The target is a metal dependent phosphohydrolase from Methylobacterium.

Target sequence: MMTSADAKAFARVQHAGQADRAGAPYIEHLERVAAAAEMRARHAQQAGLDLDPEAVAQAAWLHDVIEDTGTTADDLRRLGYATPVIEMVELLTKPPGHQTYEERIATIIDSGNLGAILIKLSDNEDNNDPVRGLPEGSERLTAQYTASMVRLHRAAAALGYSGP

Starting nanobody binder, numbered sequentially along the chain: EVQLVESGGGVVQPGGSLRLSCAASGFTSSINILYWYRQAAGIERELIASISSDGDTFYVDSVKGRFTISRDNSENTMYLQMNSLRAEDTGLYYCAARLPGSTRPLEGADYWGQGTLVTVSS

The predicted pose of the binder on its target:
Amino acid sequence: MMTSADAKAFARVQHAGQADRAGAPYIEHLERVAAAAEMRARHAQQAGLDLDPEAVAQAAWLHDVIEDTGTTADDLRRLGYATPVIEMVELLTKPPGHQTYEERIATIIDSGNLGAILIKLSDNEDNNDPVRGLPEGSERLTAQYTASMVRLHRAAAALGYSGP
Amino acid sequence: EVQLVESGGGVVQPGGSLRLSCAASGFTSSINILYWYRQAAGIERELIASISSDGDTFYVDSVKGRFTISRDNSENTMYLQMNSLRAEDTGLYYCAARLPGSTRPLEGADYWGQGTLVTVSS
């Protein structure tokens, strides 16, 4: 049975040499997202929602491996990840073709998948963190992430989520 | 000429050990990720372990705790120590390499070896 430690180990290998926009190892972004998403999933579980924090943690670690590293959903299945984990990762992967950021957020919300919604909320939160020292002229990205976080939180609340 | 050459395969009894080597030559740039795959008869080739240039490792559940991947930073050589071998470990074992910046799928690593046969039988 695959664990969040297994997903972390796989992500560390697959994202080797990748940096975030500040030049830090990309895995550090994934670690923060996985921690925040797991915490949110625990709030949901404690409130009686049918959400597995372990599956959410796994999907959060893996959420960019299809998009960034050439890993496929079939690869994840062959590695032994459960269907709920793979479904969240697929929802979090940008499809081919044209899609605005607003359309991407709408697609995730329309899925009704609370786990994917909470991971995306956590991802936007990390991307919008002022501690990361955004360059001058980033106000549009900040506004975009702030608006998307409101939409994602409302969608989660509509599914019964009562956490942060 | 770019080459990955596996060695160390053979016949071993259940519970036995083997050590595989993968020697990389002809590369003009660093290798980002090295992989071990295996292919049993009638089955698709599967990833079993990987190691990055930084030494981070990944194992599939079926080999975890029994197999150890390692990499010699100075020699472009990767090893797979296989302990507690089982009949289901029988197959062709391939080395594969991914270069920096590659976005190829796992099944499409940038370079592949020819494979070395491991047979586990009583």
């Amino acid at each position: 049975m695959m664990t969040s430690a297994d997903a972390k180990a796989f992500a560390r290998v697959q994202h080797a040499g990748q940096a975030d926009r500040a030049g830090a190892p990309y895995i550090e972004h994934l670690e923060r997202v996985a921690a925040a998403a797991e915490m949110r999933a625990r709030h949901a579980q404690q409130a009686g929602l049918d959400l597995d924090p372990e599956a959410v943690a796994q999907a959060a670690w893996l959420h960019d491996v299809i998009e960034d590293t050439g890993t496929t959903a079939d690869d994840l299945r062959r590695l032994g990840y459960a269907t709920p984990v793979i479904e969240m990762v697929e929802l979090l992967t940008k499809p081919p073709g044209h899609q605005t950021y607003e359309e991407r957020i709408a697609t995730i919300i329309d899925s009704g998948n609370l786990g994917a919604i909470l991971i995306k909320l956590s991802d936007n939160e990390d991307n919008n963190d002022p501690v990361r020292g955004l360059p001058e002229g980033s106000e549009r990205l900040t506004a975009q992430y702030t608006a998307s976080m409101v939409r994602l939180h409302r969608a989660a609340a509509a599914l019964g989520y009562s956490g942060p | 000429e770019v080459q990955l050459v596996e060695s160390g395969g053979g016949v071993v009894q259940p519970g036995g050990s083997l050590r595989l080597s993968c020697a990389a030559s002809g590369f003009t740039s660093s290798i980002n990720i090295l992989y071990w795959y295996r292919q049993a008869a009638g089955i698709e080739r599967e990833l079993i372990a990987s190691i990055s240039s930084d030494g981070d490792t990944f194992y599939v559940d079926s080999v975890k705790g029994r197999f150890t991947i390692s990499r010699d930073n100075s020699e472009n050589t990767m090893y797979l120590q296989m302990n507690s071998l089982r009949a289901e470990d029988t197959g062709l074992y391939y080395c594969a390499a991914r270069l920096p910046g590659s976005t190829r799928p796992l099944e499409g690593a940038d370079y592949w070896g020819q494979g070395t046969l491991v047979t586990v039988s009583s």

All structures and outcomes here are computed predictions, and none has been measured.

## Trial 1: position 58

Suppose the substitution F to D at position 58 enters the binder. What happens to binding?

Result: It is predicted to weaken sharply. In the reference, the best design so far, this CDR2 ring rests against target M2, A9, F10 and L79. The variant has no reliable pose, plausibly because a short, charged side chain cannot cover that hydrophobic patch.

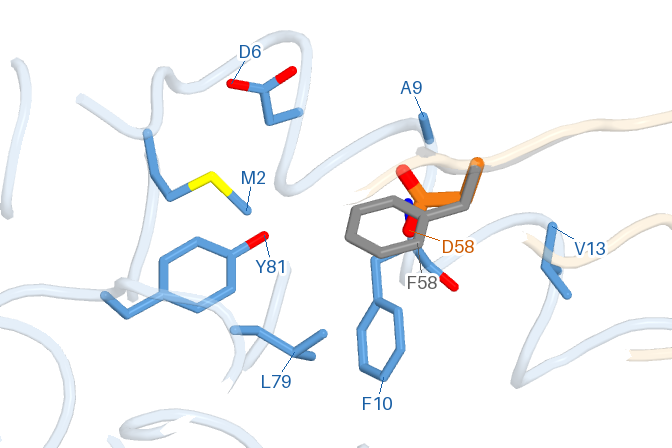
F to D at position 58 on the reference pose near target M2, F10 and L79, with the old side chain gray, the new orange and target residues blue. These views use one predicted model apiece and draw its polar contacts as dashes; the discussion ignores those that don't recur across predictions.

## Trial 2: position 52

How would you rate S to G at position 52?

Result: Very harmful, most likely. Binder S52, in CDR2, only grazes target V13 and A16, yet the variant cannot be placed with confidence. Such light contacts do not explain the loss, though glycine may loosen the loop.

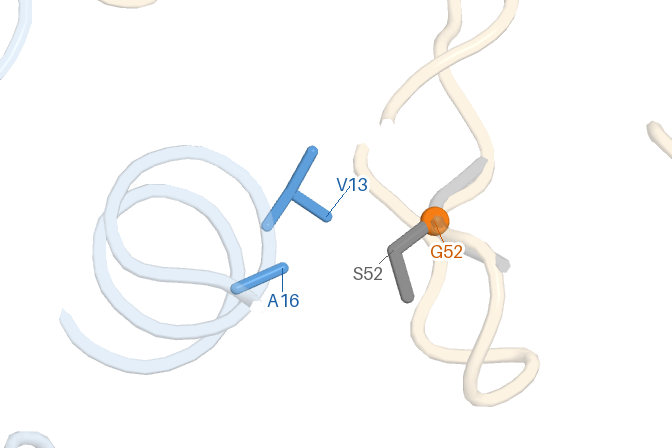
S to G at position 52 on the reference pose, beside target V13 and A16.

## Trial 3: position 33

Does I to L at position 33 give the target a stronger partner than the reference?

Result: No, a much weaker one is predicted. Binder I33, in CDR1, sits against target V13 and Q14, and with leucine the pose becomes uncertain. The two side chains match in size and are both hydrophobic, so their branching probably matters.

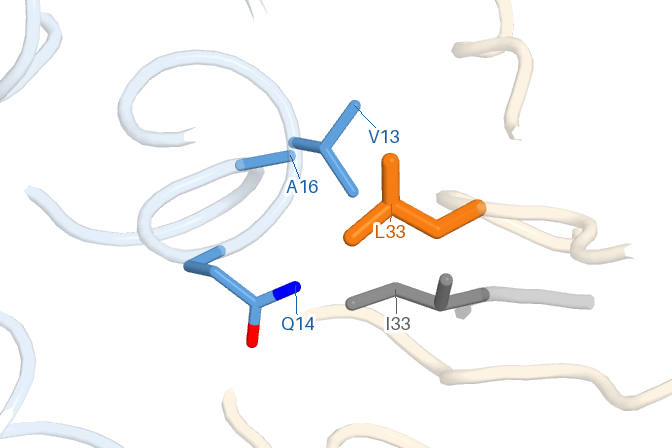
I to L at position 33, with target V13, Q14 and A16.

## Trial 4: positions 100 and 106

What happens if CDR3 takes both P to R at position 100 and L to P at position 106?

Result: Predicted binding falls steeply, and no dependable pose emerges. Binder P100 has no steady contact, whereas L106 lies against target F10 and D75. Losing that packing could hurt, as could reshaping the loop by moving a proline, but the two substitutions cannot be separated here.

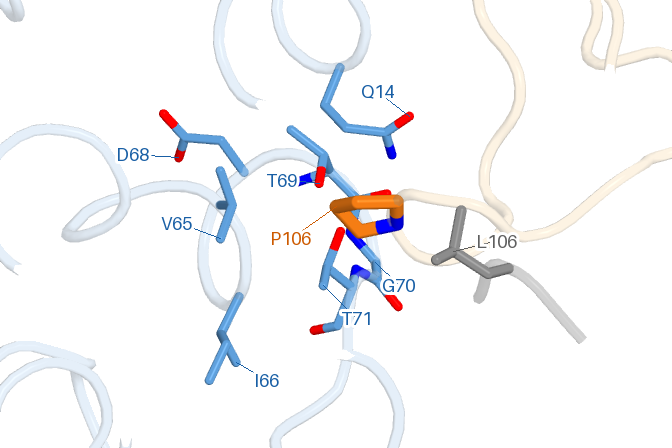
L to P at position 106 on the reference pose, with target Q14, D68, T69 and G70.

## Trial 5: positions 58 and 104

How do you rate F to H at position 58 together with R to S at position 104?

Result: Strongly harmful, by prediction, with the pose in doubt. Binder R104 only brushes target T69 and G70, while F58 covers the hydrophobic patch around target F10. Histidine's smaller, more polar ring is the likelier culprit, although neither substitution is tested alone.

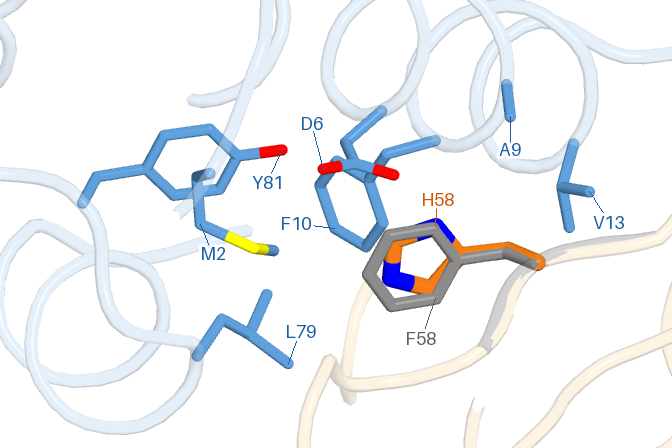
F to H at position 58 on the reference pose, near target M2, A9, F10 and L79.

## Trial 6: position 106

Would L to F at position 106 make a stronger partner?

Result: No, probably a weaker one. The binder's leucine fits against target F10 and D75, but the phenylalanine variant has no trustworthy placement. Being hydrophobic seems insufficient here, and a broad, rigid ring may be the wrong shape.

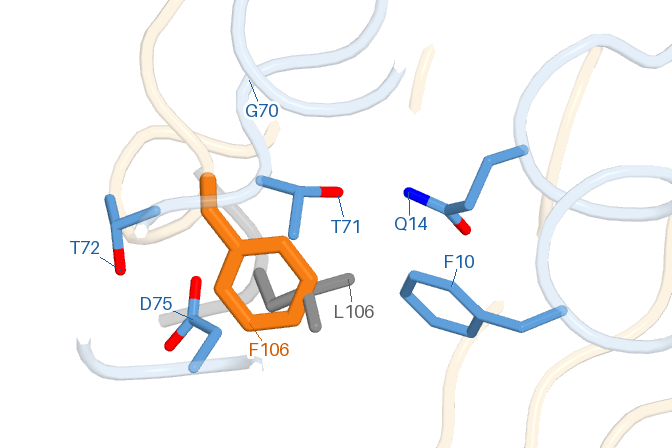
L to F at position 106, with target F10, T72 and D75.

## Trial 7: positions 58 and 103

Suppose we introduce F to Y at position 58 and T to E at position 103. How does binding respond?

Result: It likely weakens greatly, and the pose is unresolved. Tyrosine adds a hydroxyl where binder F58 meets hydrophobic target residues. Glutamate replaces a light touch on target G70 with a negative charge near an acidic stretch. Either could be responsible.

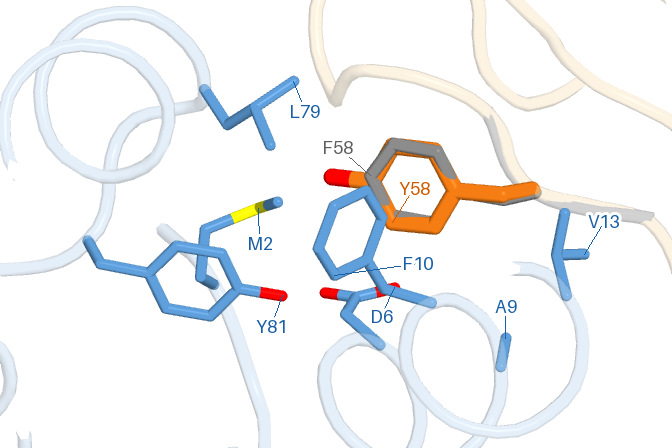
F to Y at position 58 on the reference pose, near target M2, A9, F10 and L79.

## Trial 8: position 107

What is your rating of E to G at position 107?

Result: Beneficial, most likely, and this variant becomes the reference. Binder E107, in CDR3, leans on target R78 and forms a salt bridge with it, but also lies near the negative target D75. Glycine makes no lasting contact. Relief from repulsion, or added backbone freedom, may outweigh the lost bridge.

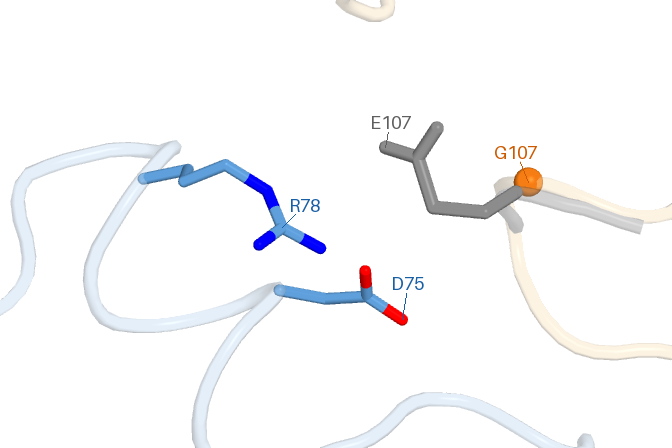
E to G at position 107, with target D75 and R78.

## Trial 9: positions 35 and 104

Do Y to S at position 35 and R to Y at position 104 give the target a stronger partner?

Result: Yes, a far stronger one is predicted, and both substitutions join the reference. Binder Y35 skims target Q14, while S35 has no steady contact. At position 104, a glancing contact with target T69 and G70 becomes a backbone-to-backbone hydrogen bond with T69.

Binder T103 also settles against target T69, while binder R98 loses its hydrogen bond to that residue and binder F58 leaves target A9. CDR3 appears to reseat, but neither substitution can claim the credit alone.

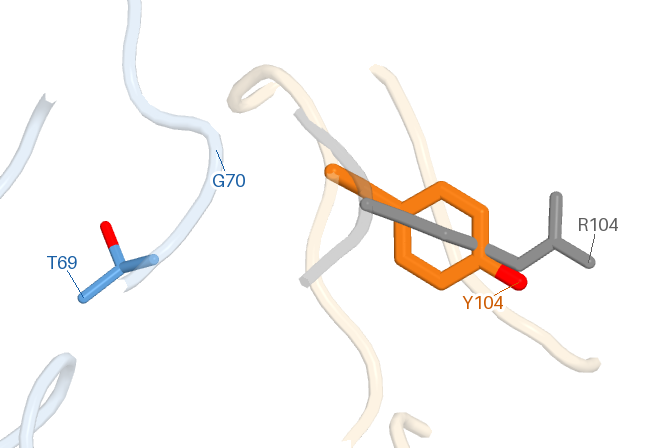
R to Y at position 104, with target T69 and G70.

## Trial 10: position 103

If the binder takes T to N at position 103, what becomes of binding?

Result: Probably little change, so the reference keeps T103. Both small polar residues rest against target T69, which suggests that this contact does not require threonine's exact shape.

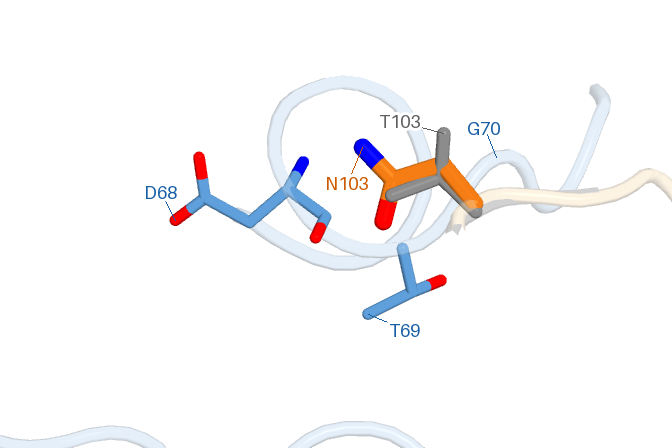
T to N at position 103, with target D68, T69 and G70.

## Trial 11: position 52

How should we judge S to M at position 52?

Result: Very harmful, in the prediction. Serine's faint contact with target V13 and A16 gives way to an uncertain pose. Since glycine also fares badly, bulk cannot be the whole explanation. Serine's small size and hydroxyl may together support the shape of CDR2.

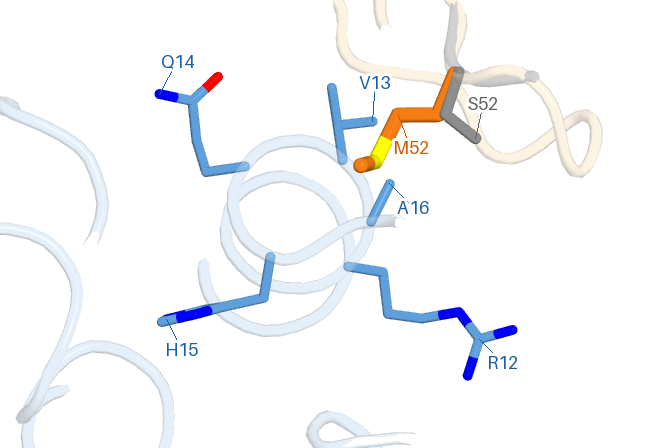
S to M at position 52 on the reference pose, with target R12 through A16.

## Trial 12: position 106

Can L to N at position 106 produce a stronger partner than the reference?

Result: No, a far weaker one is expected. Binder L106 now nestles against target F10, D75 and L79, and its backbone hydrogen-bonds to D75. Asparagine meets target T72 instead, and binder residues 103 to 105 lose their hold on target T69 and T72.

New contacts from binder F58 to target M2 and A9, and from binder R98 to the backbone of target Q14, do not compensate. Given the phenylalanine result, leucine's shape and hydrophobicity both seem to anchor this loop.

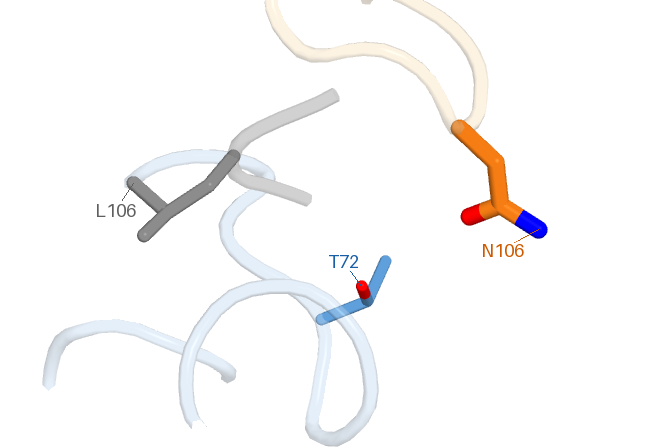
L to N at position 106, with the reference laid onto the new pose beside target T72.

## Trial 13: position 32

Suppose the binder gains N to W at position 32. What does binding do?

Result: It probably weakens. Binder N32, in CDR1, hydrogen-bonds to the backbone of target A16, whereas tryptophan finds no stable contact. The large ring apparently gives up a useful bond without adding any packing.

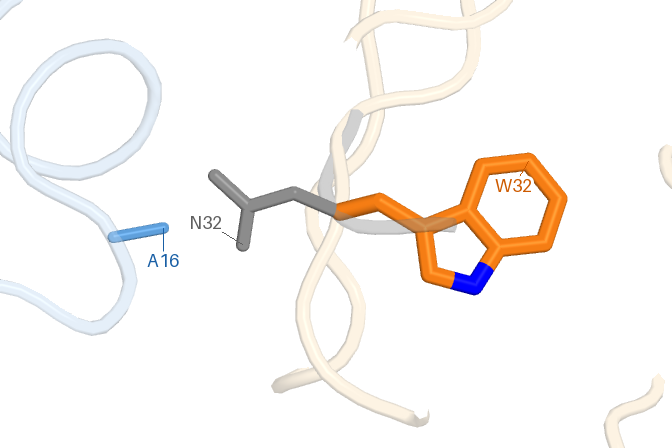
N to W at position 32, with target A16.

## Trial 14: positions 98 and 104

How would you rate R to D at position 98 combined with Y to R at position 104?

Result: Neutral, most likely, so the reference stands. Binder R98 hardly reaches target Q14 and T69, and D98 has no consistent contact. Binder R104 keeps the backbone bond to target T69, while binder F58 picks up target M2 and A9. The backbone bond evidently does not need tyrosine, though the two substitutions could have offsetting effects.

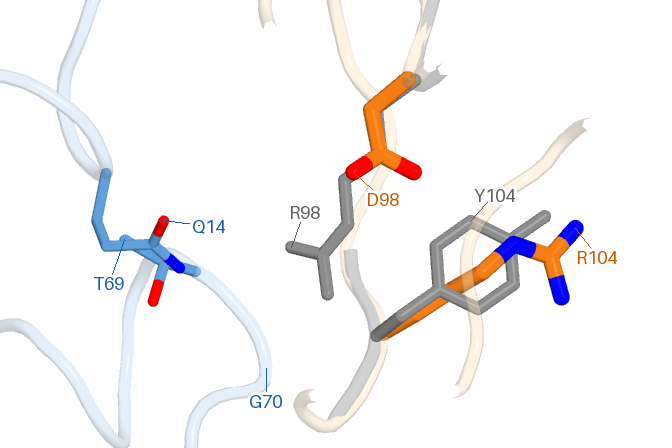
R to D at position 98 and Y to R at position 104, with target Q14, T69 and G70.

## Trial 15: position 104

Does Y to H at position 104 offer the target a stronger partner?

Result: No, an equivalent one is predicted, and Y104 stays. Histidine retains the backbone bond with target T69 and adds one with T71. Binder P105 loses its contact with target T72, and binder D61 no longer sits near the like-charged target D6. Bonding through the backbone may explain why position 104 accepts different side chains.

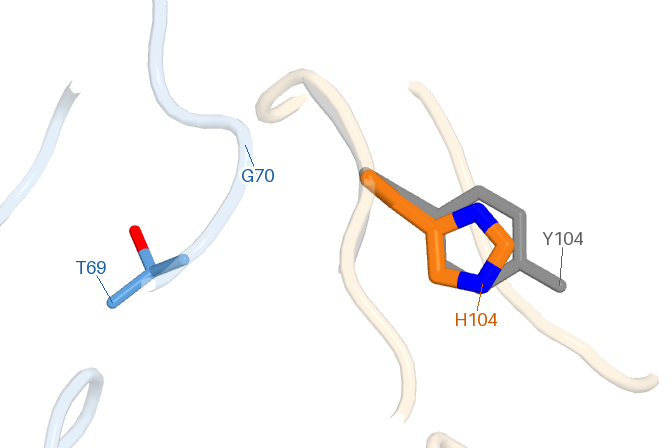
Y to H at position 104, with target T69 and G70.

## What this target wants

The best design carries Y to S at position 35, R to Y at position 104 and E to G at position 107. It is predicted to bind far better than the start, with a confidently modelled interface.

Final sequence: EVQLVESGGGVVQPGGSLRLSCAASGFTSSINILSWYRQAAGIERELIASISSDGDTFYVDSVKGRFTISRDNSENTMYLQMNSLRAEDTGLYYCAARLPGSTYPLGGADYWGQGTLVTVSS

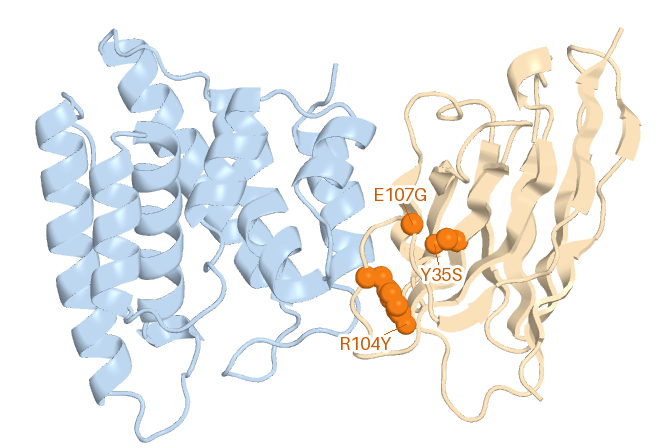
The final complex, with the target pale blue, the binder pale orange and the side chains that differ from the start as orange spheres.

The predictions favor closely fitting hydrophobic side chains at three binder positions: I33 against target V13, F58 against F10, V13 and L79, and L106 against F10, D75 and L79. They also favor keeping the binder's small polar N32 and S52. Binder D56 and K64 form modelled salt bridges with target R12 and D6, respectively, though no trial varies them.

Binder residues 103 to 105 lie along target T69 and T72, with some side-chain freedom at 103 and 104. Glycine is preferred to glutamate at binder position 107, near target D75. Binder S35 belongs to the favored combination, but its own contribution is unknown.

The predictions argue against polar replacements at binder positions 58 and 106, against bulky residues at 32 and 52, and against treating hydrophobic side chains as interchangeable at 33 or 106.